Student: The target is cysteine dioxygenase from Taphrinales, with this sequence: MSIDRSVKQNPFQQLVADIHSCLGADAGIDTSDAHLQQLQQIMHDYTSCESDWIKYALEEPTRSYTRNLVSNVNGKANLLVLVWNPRRQSPAHCHSSAHCLMKVLKGTLNETLYAWPRGAKPMEPGKPQEATQELDEHENDEDEDGEGLQVTRITDYDKDQVAYINDALGVHRISNQTDEIAVSLHLYTPPWASKYGCQIFDERTGHAHRVAQCGFYSVDGIKCV

The starting minibinder is: QEEEAEFIAEFRKPGGKIAIYRINGELRMFFVYKDGSREEQEDVDYSQVPPELLEAILNDFVV

Modelled complex:
């Protein structure tokens, strides 16, 4: 996906262009963490104006949220706009050993951060893995016997605040706990969740499930069929 | 007939796991035992799929 340079006047498109410049044409999918601080600054410095990004913010009332691809940054990242319906949430999930930056563009989003559940571990960078949850020798196979996810932090993010997560910090659930639509901008780099899938977790039992390949609701403002 | 299988999802069950593949455009479920053997589930019952995983599979939800 490429940026239409004729529309760079809008500050959101300038943010997209700045992310492209930061990651560069020559950086591989395994871009160093040195870019992370620069990406955080780029995300922070944009002040959200709805008219800038509304073309990407497609609503779908039958889903918890939509994922709308803005740019794949020459294969180095996925930059997405997510539109969260009122009172809806993501599953508790990992990030496939990638970095995730989330900026709230409209409304408020809650992040509940959890420790990795017993026996589960992050994917090795660049290597897809099956769910690797190991139970110790004293637990049985009954799904009802697992321990639930342990909350380590709960944070509300308001408009223009930027959150960061990676698998070293844990797994998380994002929730729109209001009666209004919320919108967020997500930068995933490298784009391993889209390429290899990720793990999601049952909050009550801590059990890991694996889902391959993440799709998008839209690309460049056009709903996928 | 040669089947082309695309892995979709998996989740844990007593005695093993359920793996879900798309084969020739259709979702098919297999019970995978701890020894690695597997058995296709002929009467697919999506109610046993964890709800958030089912949402991800059926509505193209991604995390």

Tutor: All structures and binding changes here are computed, not measured in the lab.

Student: Is predicted binding lower or higher after mutating R to N at position 12 and K to Q at position 17?

Tutor: Lower, so the starting design remains the incumbent. Binder R12 lies against target L135 and H207, hydrogen-bonding to the latter. The shorter asparagine bonds to the target's Q133 backbone instead, and the pose shifts. Neither residue at position 17 makes a lasting contact.

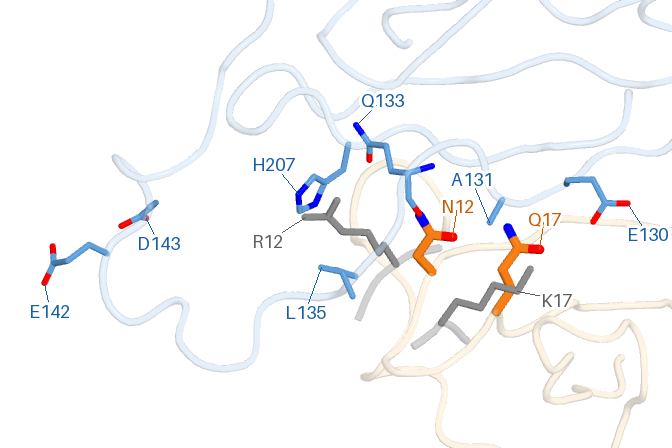
Mutations R12N and K17Q near target Q133, L135 and H207, with old side chains gray, new ones orange and target residues blue. Throughout, dashed lines are the polar contacts of just the one model drawn; the description keeps to bonds found in a majority of the models.

Student: Would F to L at position 7 with E to Q at position 10 be expected to raise or lower binding?

Tutor: Lower it, most likely. Both sit on the binder's first strand. Neutral glutamine keeps the backbone hydrogen bond to target R210 but loses the salt bridge. Leucine retains F7's contact with target A212 but not with R210. The weakened grip on that arginine may explain the drop.

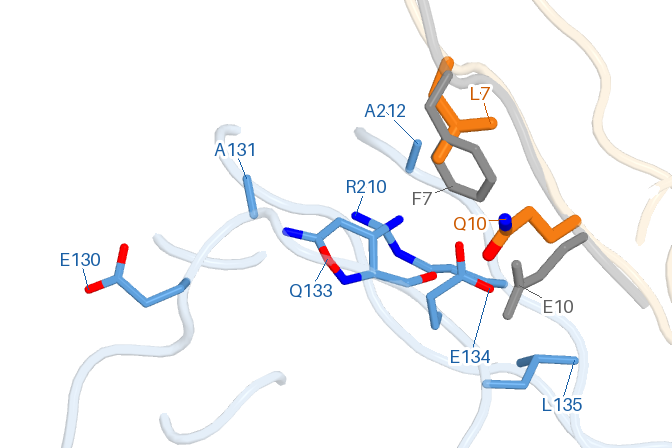
Mutations E10Q and F7L beside target R210 and A212.

Student: Does A to G at position 9 with E to A at position 52 outperform the incumbent?

Tutor: Yes, it is predicted to, and becomes the incumbent. On the binder's helix, A52 gives up a salt bridge to target R173 and contact with P91, but nestles against target D202 with a backbone hydrogen bond. A small, neutral residue plausibly suits that acidic neighbor. G9 loosens the contact with target V211 and the pose shifts, so the credit is uncertain.

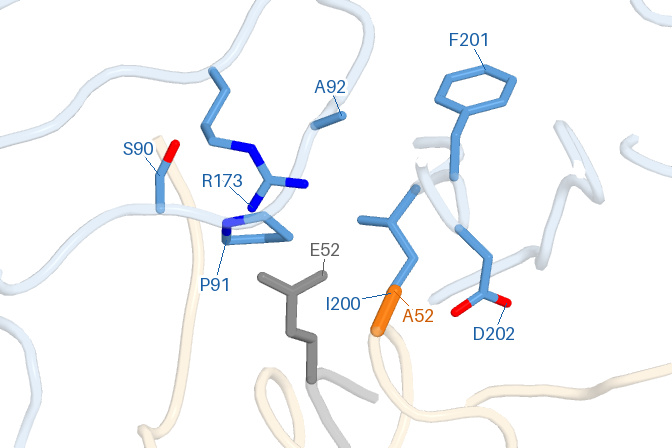
Mutation E52A among target P91, R173 and D202.

Student: Are P to I at position 14 and A to G at position 52 likely to make the binder stickier?

Tutor: No, likely far less sticky. Binder position 14 has no stable contact either way, while G52 loses alanine's hold on target D202. Glycine removes the methyl group and tends to destabilize helices, though replacing the loop proline could also matter.

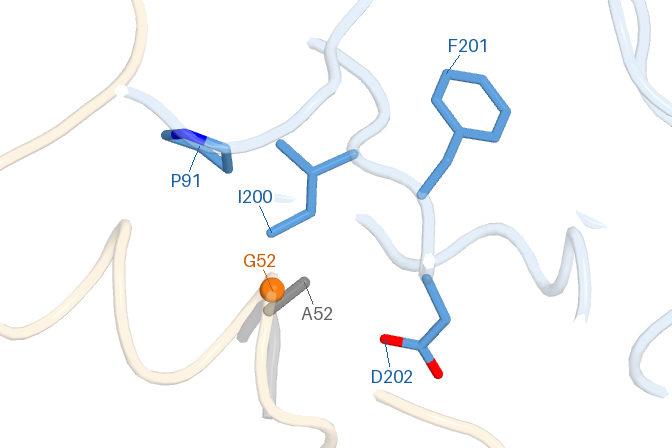
Mutation A52G near target P91, I200 and D202.

Student: With F to Y at position 61 and V to A at position 62, would the binder hold on more firmly?

Tutor: No, about as firmly in the prediction, so the incumbent stays. In the binder's tail, F61 rests on target P91, C198, I200 and V211, whereas tyrosine only grazes the surface. Alanine loses V62's faint contacts. These losses don't explain the unchanged outcome.

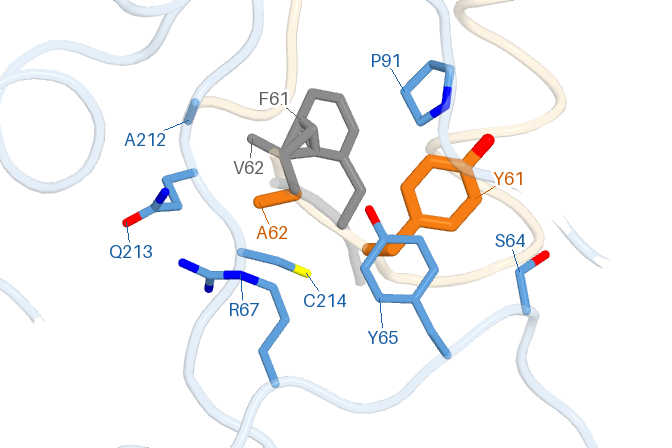
Mutations F61Y and V62A near target Y65, R67, P91 and C214.

Student: What affinity change is expected from D to G at position 60 and V to R at position 63?

Tutor: An increase, and both are carried forward. Binder G60 gives up a salt bridge to target R63. The binder's own residue 63 moves from target H93 to G215, close to the like charge of target R63. Those changes hardly suggest a gain, but the pose shifts and binder N59 pairs backbones with target S64. Perhaps glycine lets the tail settle better.

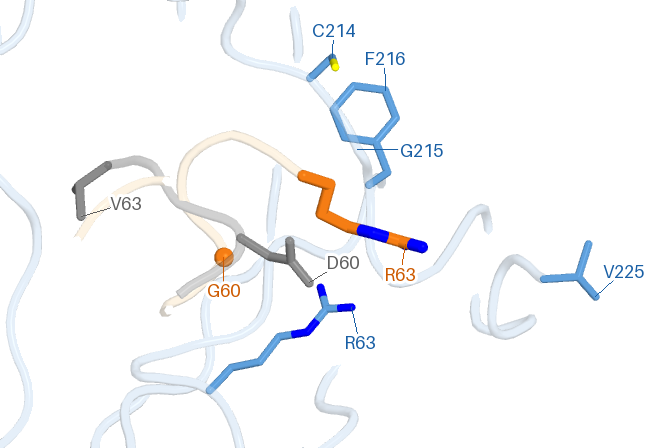
Mutations V63R and D60G near target R63, C214 and G215, with the old binder overlaid on the new pose.

Student: Is predicted binding lower or higher after P to K at position 14 and F to Y at position 61?

Tutor: Neither; essentially the same, and the incumbent stands. Binder K14 merely brushes target E137 and N140. Y61 keeps phenylalanine's contacts with target Y65, P91, C198 and I200, loses H93, V211 and Q213, and gains a backbone bond to C214. Either ring seems acceptable.

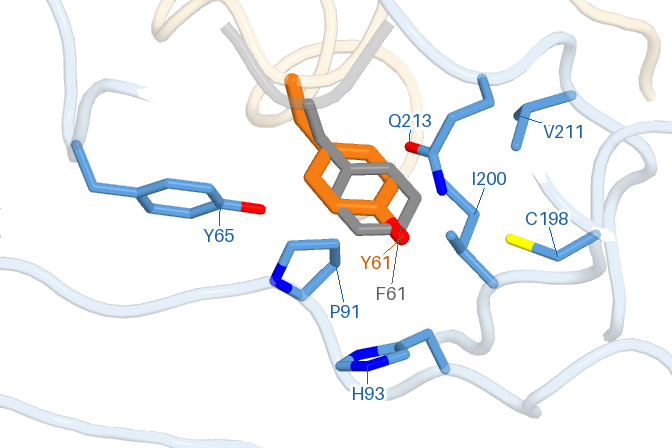
Mutation F61Y among target Y65, P91, C198 and I200.

Student: Would F to L at position 7 with E to H at position 55 be expected to raise or lower binding?

Tutor: Raise it, most likely, giving a new incumbent. Binder E55 hardly reaches target Q89, but histidine hydrogen-bonds to that residue's backbone and to Y65, while lying against Y65 and P91. A polar ring can serve both roles. L7 trades target R210 and V211 for A212. Histidine looks the likelier contributor, though it is not tested alone.

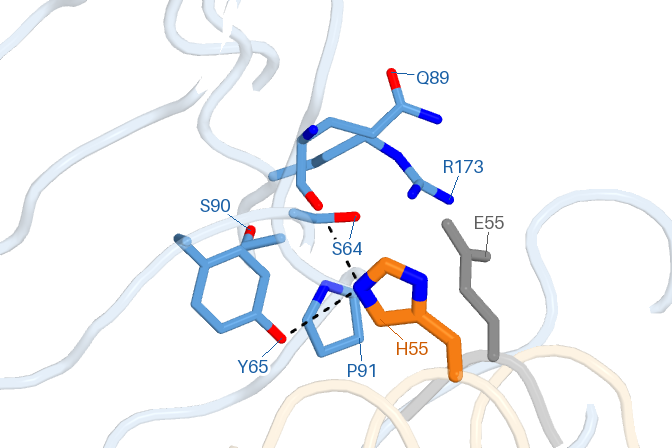
Mutation E55H beside target Y65, Q89 and P91.

Student: Does L to W at position 53 with R to L at position 63 outperform the incumbent?

Tutor: No, it is predicted to fall far short, and no reliable pose emerges. In the incumbent, binder L53 fits against target I200 and H209, and binder R63 hydrogen-bonds to target Q213. Tryptophan may be too bulky, and leucine's side chain cannot hydrogen-bond, but both explanations are tentative.

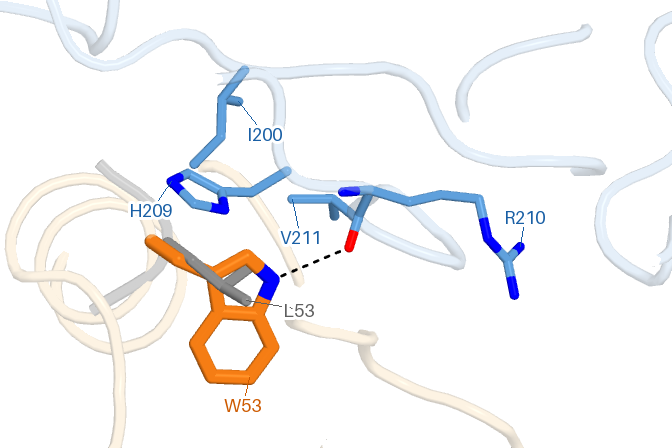
Mutation L53W near target I200, H209 and V211.

Student: Are E to G at position 10 and P to A at position 51 likely to make it stickier?

Tutor: No, likely much less sticky. G10 keeps the backbone bond to target R210 but loses the packing and salt bridge, and binder F11 and L53 leave target H209. Position 51 only skims target D202 either way. Both trials that remove E10's charge do worse, suggesting it matters.

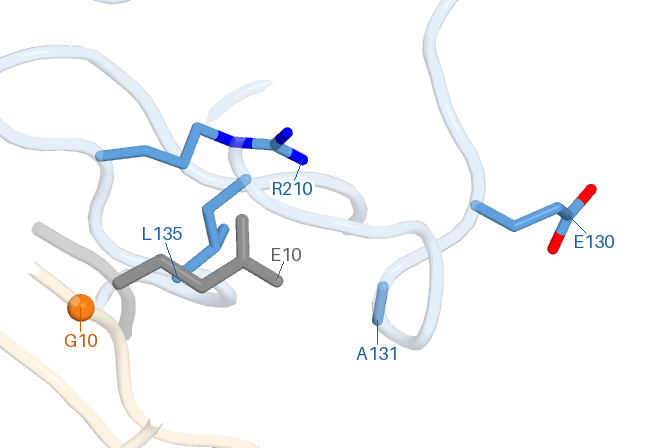
Mutation E10G beside target R210.

Student: With L to V at position 7 and P to E at position 50, would it hold on more firmly?

Tutor: No, far less firmly in the prediction, with no trustworthy pose. In the incumbent, binder L7 touches target A212 and P50 touches target H209. Glutamate might disturb the turn into the helix or repel nearby target D202, though valine could share the blame.

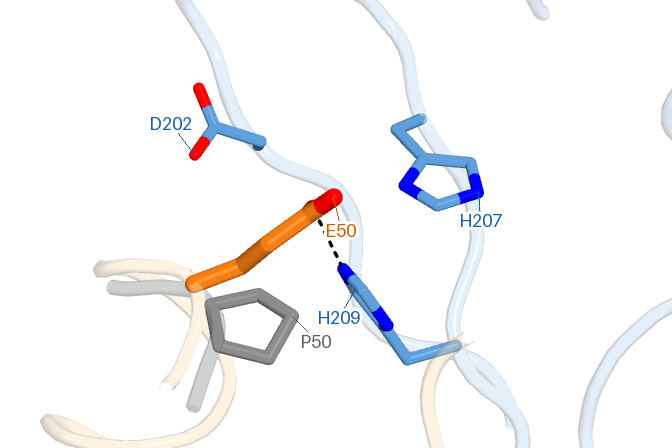
Mutation P50E near target D202, H207 and H209.

Student: What affinity change is expected from L to I at position 7 and N to H at position 59?

Tutor: None to speak of, so neither is kept. Isoleucine meets target A212 as leucine does. Histidine preserves asparagine's hydrogen bonds to target S64 and contact with Y65, adding contact with target R63. Both appear to do the same job as before.

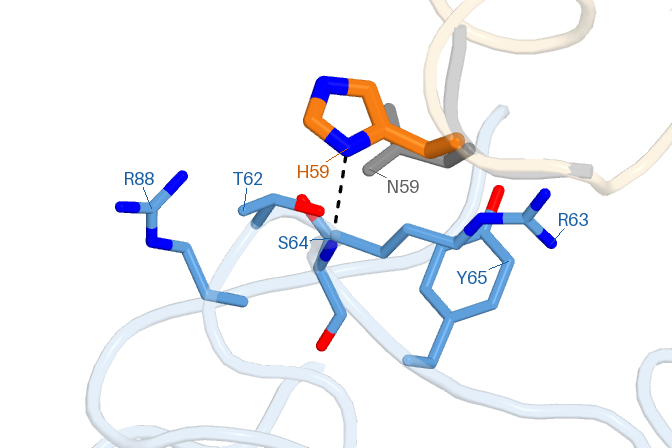
Mutation N59H beside target R63, S64 and Y65.

Student: Is predicted binding lower or higher after R to P at position 12 and L to Y at position 58?

Tutor: Much lower. Proline loses binder R12's hydrogen bond to the target's Q133 backbone and may distort the strand. Y58, like leucine, is only at the fringe of target R63. Binder H55 also loses its bond to target Y65, hinting at a wider disturbance.

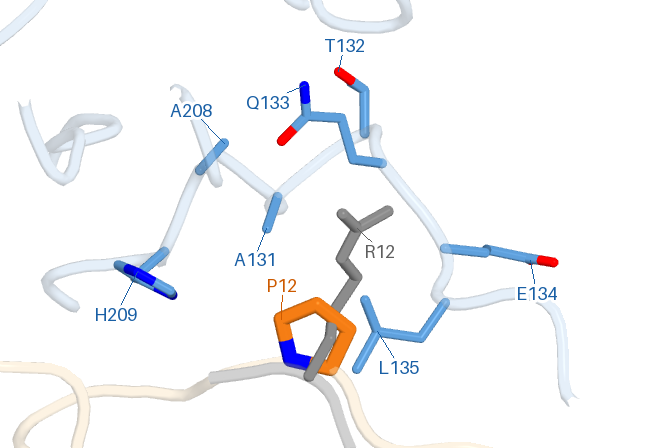
Mutation R12P near target Q133, L135 and H209.

Student: Would I to N at position 8 with G to Q at position 60 be expected to raise or lower binding?

Tutor: Lower it sharply, most likely. N8 keeps the backbone bond to target A212, and Q60 gains contact with target C214 where glycine had little, yet binder A52 loses target I200 and D202. Asparagine may weaken the binder's strand, or glutamine may constrain its tail.

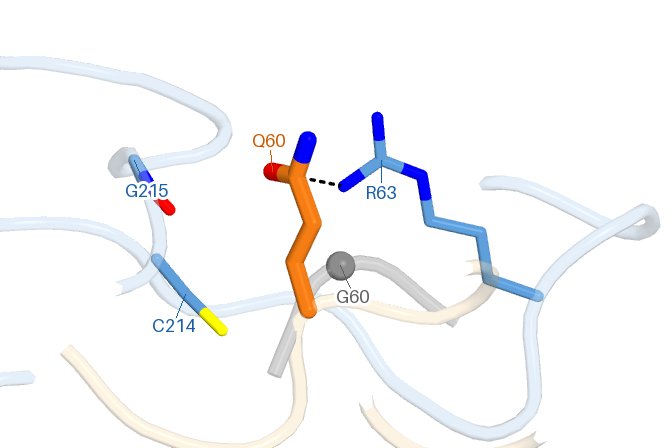
Mutation G60Q near target R63, C214 and G215.

Student: Does H to E at position 55 with R to A at position 63 outperform the incumbent?

Tutor: No, it is predicted to underperform. Glutamate makes none of histidine's contacts with target Y65, Q89 and P91, and alanine loses arginine's hydrogen bonds to target Q213. Either loss could account for it.

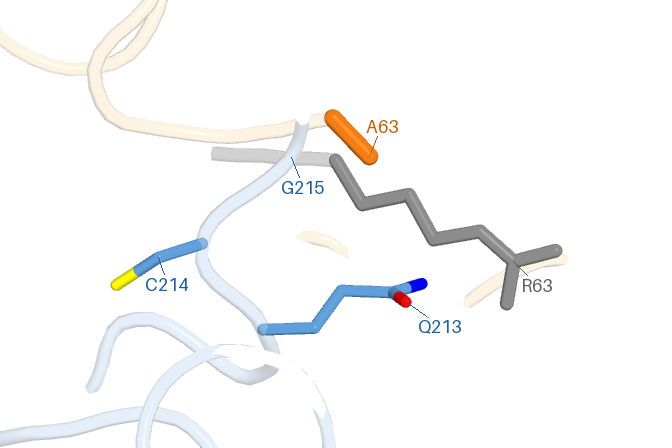
Mutation R63A beside target Q213, C214 and G215.

Student: Which design is best overall?

Tutor: The one from trial 8, with a confident modelled interface and far better predicted binding than the start. It carries F7L, A9G, E52A, E55H, D60G and V63R: QEEEAELIGEFRKPGGKIAIYRINGELRMFFVYKDGSREEQEDVDYSQVPPALLHAILNGFVR

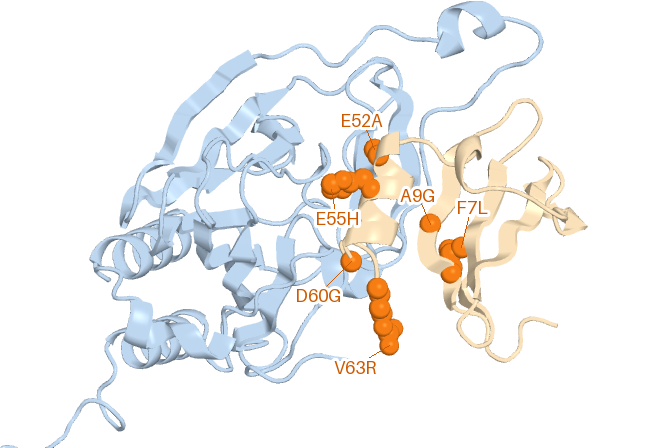
The final complex, with the target pale blue, the binder pale orange and side chains that differ from the start as orange spheres.

Student: What does this target want from a binder?

Tutor: The predictions favor a strand whose positions 8 and 10 pair backbones with target A212 and R210, with glutamate at 10 for the salt bridge and leucine or isoleucine at 7. Around the helix, they favor P50 and L53 against target H209, alanine at 52 against target D202, histidine at 55 by target Y65, and asparagine or histidine at 59 bonding to target S64. The tail does best with glycine at 60, an aromatic ring at 61 over target P91 and I200, and arginine at 63 reaching target Q213.

They disfavor losing the charge at 10, as well as asparagine at 8, proline at 12, glutamate at 50, glycine at 52 and tryptophan at 53. Every mutation comes with a partner, so these preferences remain inferences.